How does a binder grip a helical surface where charged and greasy side chains sit side by side? Our target, an ArCOG06342 family protein, is strongly acidic overall, yet the site in question mixes carboxylates with lysine, arginine, methionine and aromatic rings. Covering the nonpolar groups can pay, but stripping water from the charges beside them carries a cost.

Here is the target: MSQATFDDDLFEDAASEMRADVEASLDEARGALPEADAVWDVDADNTLGVLNALRSALDVEDAEDHLVDAKKWYTMGERADAFEDADDLAEEIEAVEDLLDDVTEAHEEVSDLASTVPQLRSALEEFEADDETEETDEEEADAEADADAEEAEA

And here is the starting binder, a nanobody numbered sequentially along its chain: DVQLVESGGGLVNPGGSLRLSCAASGRQDDNDFFGWFRQAPGKEREFVVAIGWSGSRYDAVSLEGRFTISRDNAKNTVYLQINSLRPEDTAVYYCASLGDDGESPSTGLGIELYWGQGTLVTVSS

In silico complex, binder last:
């Protein structure tokens, strides 16, 4: 907050505070990323359970918000000419962004699988049921095609 | 898009005070960081003050605390109070806000400033 101090001390503190705001936002972003074990040691009863748990662990909306805040403080501080050497901050932001992009892509892929795998299971069950009945095939080909036609996402 | 409209500039005597306003409209997400910059004739645009959504404020060191930013979130308006005006404060004053539309050239950060058209402050002897 505001302080009743000398202008020199206030100005020095303000420059340090801008850098600290970038770093604090980056620390919040890092803290919102999943732990490595959370994406590897998933325990559930079946494949859909694993996929849903992994999708939840890869949800990084909070990390994205914190990264945007870090970028906003960095941009304002650069335009204010407040950073003596901003390359280190830019590299930190880019490293977090690169990792966040990877996690976000994985989240999308898991979400797609969570939709697609149950449909595949149903199609395979239907095929097995038709194959195990006697030699009388009535609707096998049409039923299988219809089951596979459902889309998961755009 | 964010649109920024500055007002309040004019001619003032040295030692006087002036209050500039910046009315913002457009996407609400883009209105959470504001800055004031100024450009004197023949010089590059320079930073004056900034304010974030939480109320954090940052001043240019060279301005000796004579410039105070405030905001009224209900009106989506930011103010710049300028005190103890000096002839060297003569400049066009610009309001800026942070945007996210990706118009930055090849930088990796992707955040740009949206600018108003500016308001002229003239301090005469």

Nobody has measured binding here; every structure and outcome comes from computational prediction. The nanobody begins with its three CDR loops and part of its framework against the target, mainly along the helix running through Lys71 to Ala80. Each trial modifies the baseline, meaning the best design so far, and all substitutions are in the binder.

We begin in CDR3 with Leu109Pro, whose predicted affinity about equals that of the baseline. Leucine rests against the target's Lys71, Tyr74 and Ile93, with a backbone hydrogen bond to Lys71. Proline gives up Lys71, keeps Tyr74 and Ile93, and reaches Ala90. It looks like an even trade, and the baseline stands.

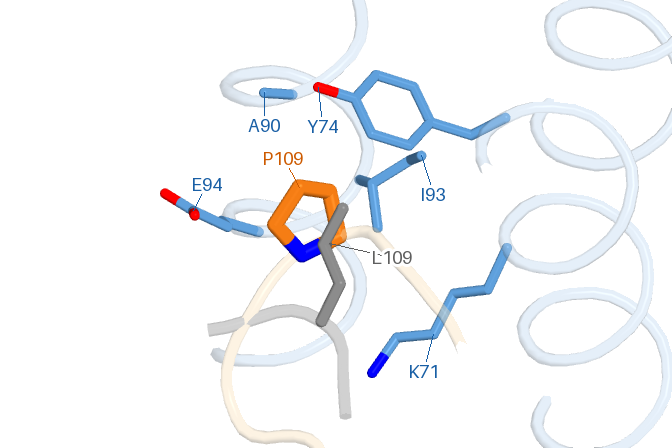
Leu109Pro beside target Lys71, Tyr74, Ala90 and Ile93, with the old side chain gray, the new one orange and the target's residues blue. These views use one predicted model apiece and draw its polar contacts as dashes; only those that persist from model to model count as bonds in the text.

Leu98Tyr + Leu113Trp, both in CDR3, is expected to lower affinity. Leu98 lies against the target's Lys72, Thr75 and Met76, and Leu113 against Arg79. With the aromatic pair, the complex cannot be placed reliably. The rings may be too bulky, though we cannot blame either individually, and we keep both leucines.

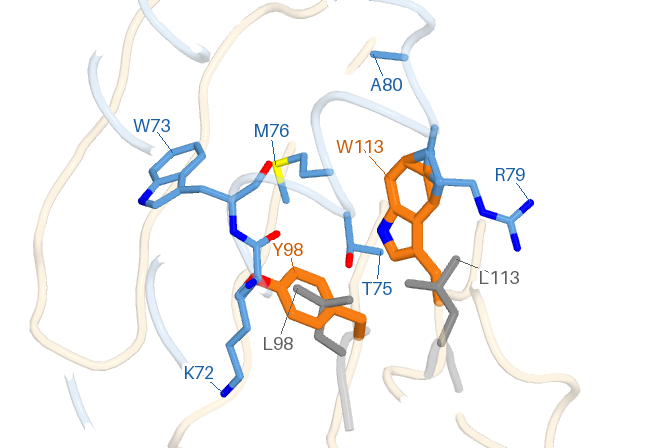
Leu98Tyr + Leu113Trp near target Lys72, Thr75, Met76 and Arg79.

For binding to the target, Leu98Met is predicted to be roughly neutral. Methionine, flexible and similarly greasy, covers the same target residues, Lys72, Thr75 and Met76. With nothing gained, leucine stays.

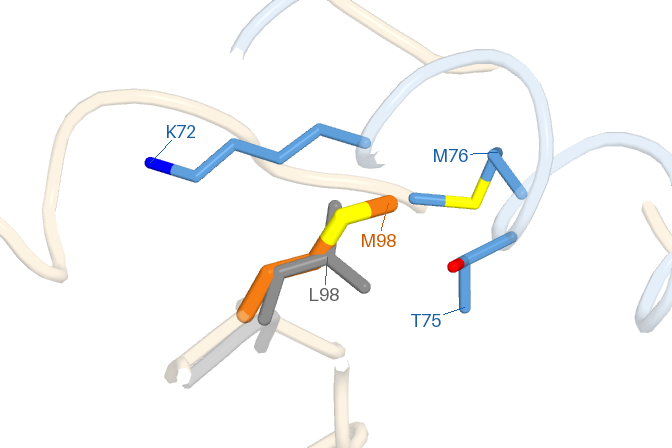
Leu98Met with target Lys72, Thr75 and Met76.

The Asp29Trp + Leu98Gln variant keeps about the baseline's strength in the model. In CDR1, Asp29 only grazes the target's Lys72, and tryptophan finds no lasting partner. Gln98 retains just Lys72, but the binder's Phe33 picks up Met76 and its Leu113 picks up Thr75, perhaps compensating. Neither substitution is adopted.

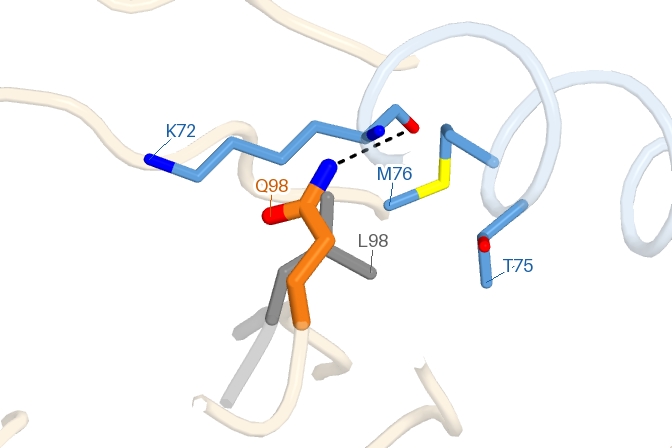
Leu98Gln with target Lys72, Thr75 and Met76.

Under Gly35Arg + Asp59Ser, predicted binding is impaired. Gly35 in CDR1 just brushes the target's Met76, while Asp59 in CDR2 has no regular contact. The variant yields no trustworthy arrangement. A long, charged arginine could crowd that methionine, but the serine may also contribute, and we discard both.

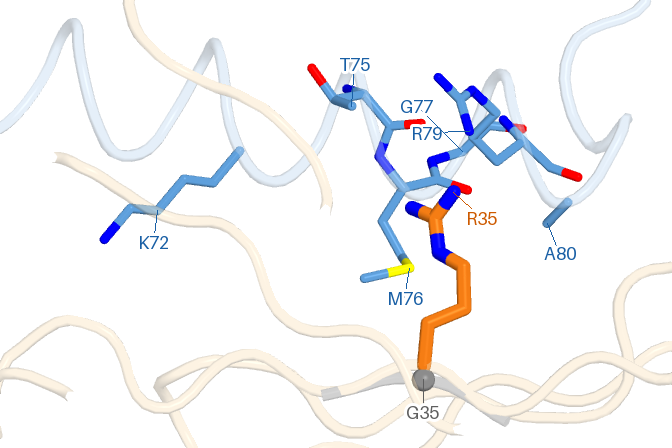
Gly35Arg, laid onto the earlier design's pose, near target Thr75, Met76 and Arg79.

Following Leu109Pro + Ile111Leu, the target should be bound better than by the baseline, according to the prediction. Pro109 now meets the target's Tyr74, Ala90, Ile93 and Glu94. Where Ile111 touched Lys71 and Thr75, leucine lies along Lys71 and Lys72 and makes a backbone hydrogen bond to Thr75. The binder's Ser106 also gains a backbone hydrogen bond to Lys71.

Remember that proline alone was neutral, so the gain points to leucine, by itself or together with proline. Branching farther from the backbone may let it fit the lysines' hydrocarbon stems better. This pair becomes our baseline.

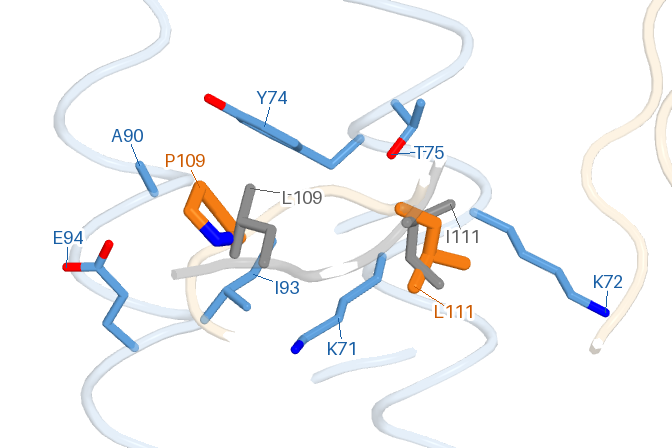
Leu109Pro + Ile111Leu among target Lys71, Lys72, Tyr74, Thr75, Ala90 and Ile93.

The computed affinity conferred by Asn31Pro + Pro109Ala trails far behind the baseline's. Asn31 in CDR1 hydrogen-bonds to the target's Asp69 and, through the backbone, to Lys72. Proline lacks both the side-chain amide and the backbone NH, while alanine offers less surface to the target's Tyr74 and Ile93. Either could explain why no credible complex emerges, and neither is kept.

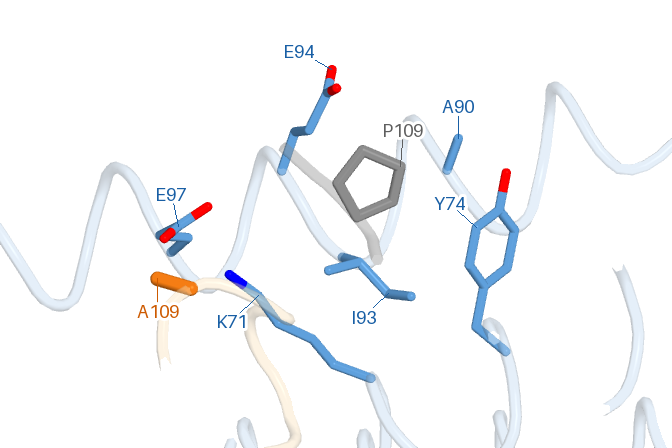
Pro109Ala, laid onto the earlier design's pose, near target Tyr74, Ala90, Ile93 and Glu94.

Asp100Ser + Leu111Tyr, both in CDR3, is expected to lower affinity. Asp100 scarcely reaches the target's Lys72, and serine holds no contact. Tyrosine keeps Lys71 and Lys72 but loses the backbone bond to Thr75. The binder moves, and despite new contacts elsewhere, its Pro109 leaves Tyr74, Ala90 and Ile93. The large ring may be displacing the loop, though it is not tested alone. The baseline holds.

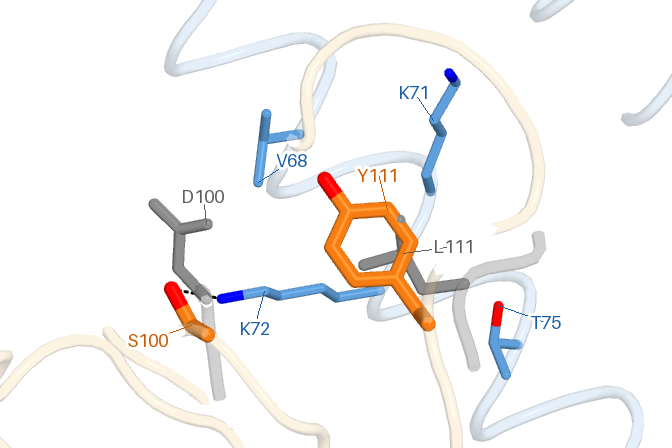
Asp100Ser + Leu111Tyr near target Val68, Lys71, Lys72 and Thr75.

For binding, Leu111His is predicted to be severely detrimental. Leucine's contacts with the target's Lys71, Lys72 and Thr75 give way to a complex too uncertain to interpret. A rigid, polar ring is plausibly a poor match for the lysine stems, so leucine remains.

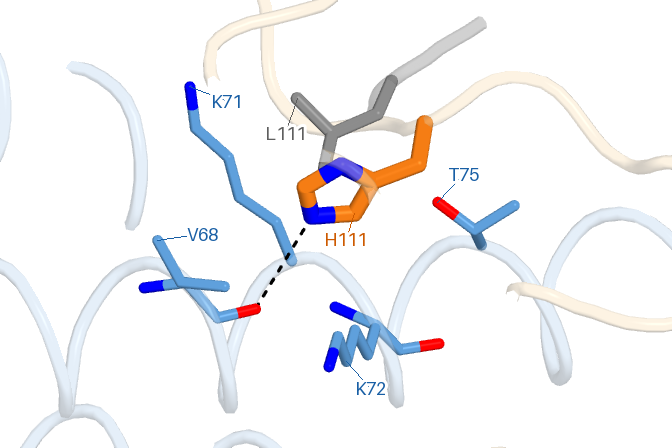
Leu111His near target Val68, Lys71, Lys72 and Thr75.

The modelled interaction made by the Leu113Ile variant has about the strength of the baseline. Isoleucine keeps the target's Arg79 and adds Thr75, while the binder's Ser106 now bonds to Lys71 through its side chain. Either isomer apparently suits this spot, and we stay with leucine.

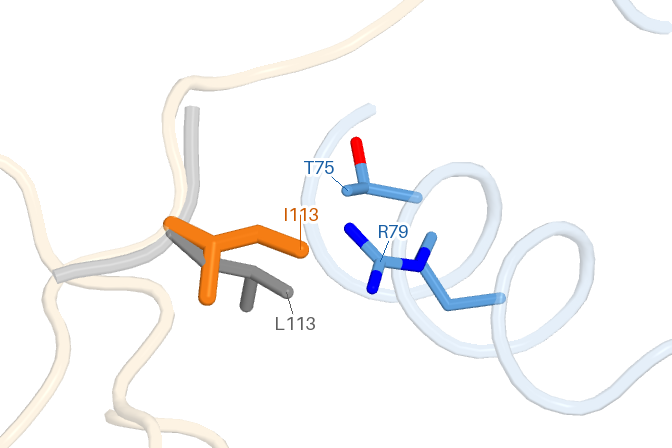
Leu113Ile with target Thr75 and Arg79.

Binding under Leu111Asn is computed to be impaired. Asparagine preserves the backbone hydrogen bond to the target's Thr75 but lets go of Lys71 and Lys72. Its size is close to leucine's, which suggests that nonpolar contact matters here and the backbone bond is not enough. We set it aside.

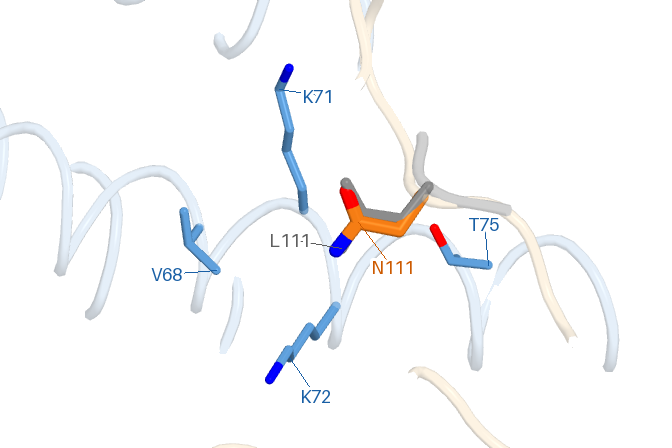
Leu111Asn near target Lys71, Lys72 and Thr75.

Following Pro109Lys, we expect the target to be bound worse than by the baseline. Proline's contacts with the target's Tyr74, Ala90, Ile93 and Glu94 disappear, and lysine forms no stable replacement, even with that glutamate. The binder repositions, and its Ser106 and Gly108 lose their backbone bonds to Lys71. Since leucine and proline both serve here, the patch seems to prefer nonpolar groups. Proline stays.

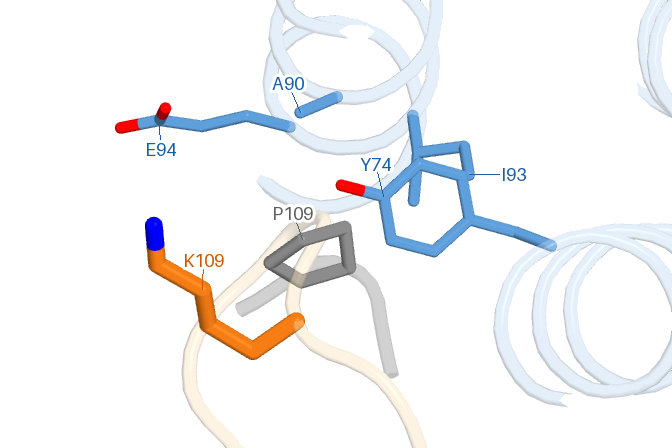
Pro109Lys near target Tyr74, Ala90, Ile93 and Glu94.

In CDR2, the predicted affinity conferred by Tyr58Phe exceeds that of the baseline. Tyrosine sits against the target's Met18 and Trp73 and hydrogen-bonds to Asp21. Phenylalanine gives up that bond and the Trp73 contact, lying instead against Ala14, Met18 and Ala82. Why would losing a hydrogen bond help? Perhaps it hardly repaid the cost of displacing water, and the untethered ring can settle into more nonpolar surroundings. Phe58 joins the baseline.

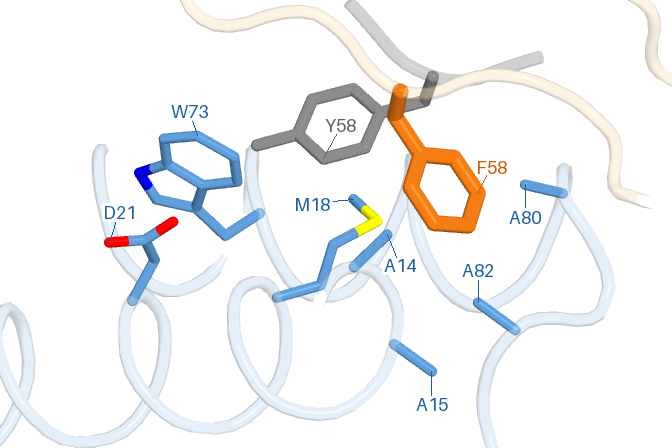
Tyr58Phe among target Ala14, Met18, Asp21, Trp73 and Ala82.

Ser56Asn + Pro109Arg is expected to lower affinity sharply. Ser56 in CDR2 touches the target's Trp73, and Pro109 covers Tyr74, Ala90 and Ile93. The variant has no dependable binding geometry. Arginine may share lysine's difficulty on that nonpolar patch, but we cannot separate its effect from asparagine's. Both are dropped.

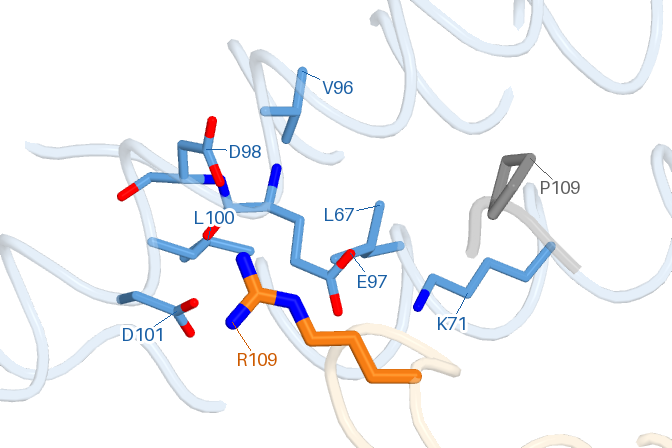
Pro109Arg, laid onto the earlier design's pose, near target Lys71, Glu97, Asp98 and Asp101.

For binding, Phe33Leu + Gly110Thr is predicted to be beneficial. In CDR1, Leu33 reaches the same target residues as phenylalanine: Lys72, Trp73 and Met76. In CDR3, Gly110 only skims Lys71, Tyr74 and Thr75, whereas threonine rests against Tyr74. The binder adjusts its position, and its Phe58 gains Glu17. The smaller leucine may ease the fit, or threonine may add useful surface and stiffen the loop. We cannot divide the credit, and both go forward.

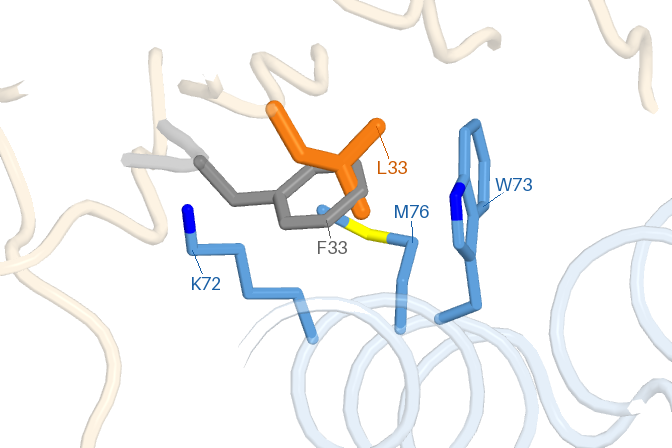
Phe33Leu with target Lys72, Trp73 and Met76.

The Glu112Val variant loses a great deal of predicted strength against the baseline. Neither side chain at this CDR3 position has a persistent target contact, so direct contacts do not explain it. Yet the binder shifts: its Gly108 loses backbone bonds to the target's Lys71 and Glu97, and its Pro109 trades Tyr74 for Val68. Glutamate may help hold the loop's shape, and we retain it.

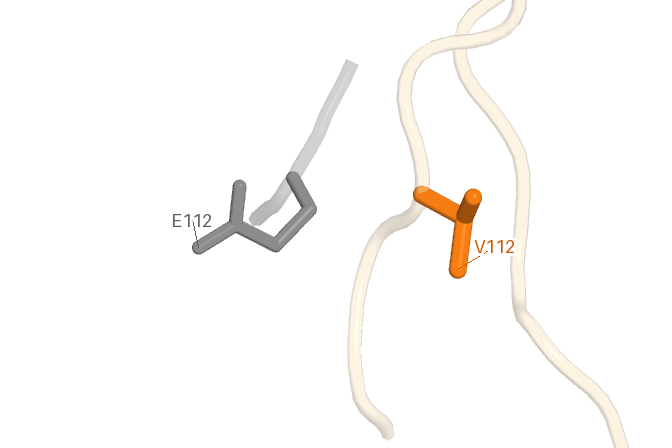
Glu112Val, with no target residue close enough to be drawn.

The best design overall therefore carries Phe33Leu + Tyr58Phe + Leu109Pro + Gly110Thr + Ile111Leu. It is predicted to bind far better than the starting nanobody, although confidence in its modelled interface is only moderate.

Its sequence is: DVQLVESGGGLVNPGGSLRLSCAASGRQDDNDLFGWFRQAPGKEREFVVAIGWSGSRFDAVSLEGRFTISRDNAKNTVYLQINSLRPEDTAVYYCASLGDDGESPSTGPTLELYWGQGTLVTVSS

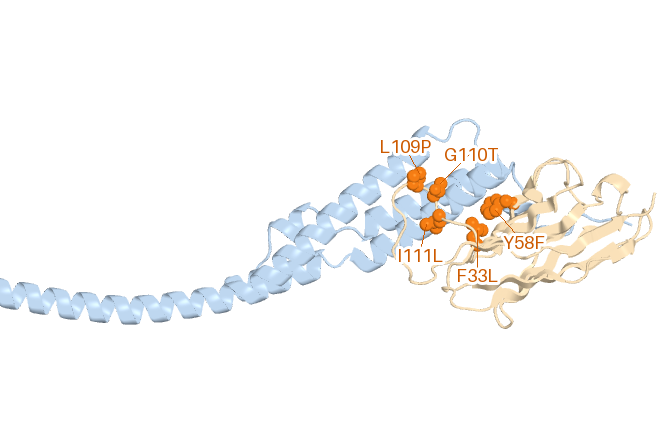
The whole final complex, with the target pale blue, the binder pale orange and the side chains that differ from the start as orange spheres.

So what does this target want? The predictions favor modestly sized, nonpolar side chains in CDR3: leucine at 111 along the target's Lys71 and Lys72, proline at 109 against Tyr74 and Ile93, leucine or methionine at 98, and leucine or isoleucine at 113. They favor phenylalanine over tyrosine at binder position 58, beside the target's Met18, and Leu33 and Thr110 as a pair.

Around these, the binder's Phe37, Phe47 and Ala50 cover the target's Met76, and its Trp53 meets Trp73. Polar links complete the modelled interface, from binder Asp29 to target Lys72, from Asn31 to Asp69, and from the backbone at 108 and 111 to Lys71, Glu97 and Thr75.

The predictions argue against polar or aromatic side chains at binder position 111, positive charge at 109, and valine in place of Glu112. Added bulk at 35, or at 98 and 113 together, is suspect, though tested only in pairs. Even on this acidic target, what they chiefly favor is a close nonpolar fit, with the backbone hydrogen bonds of CDR3 left intact.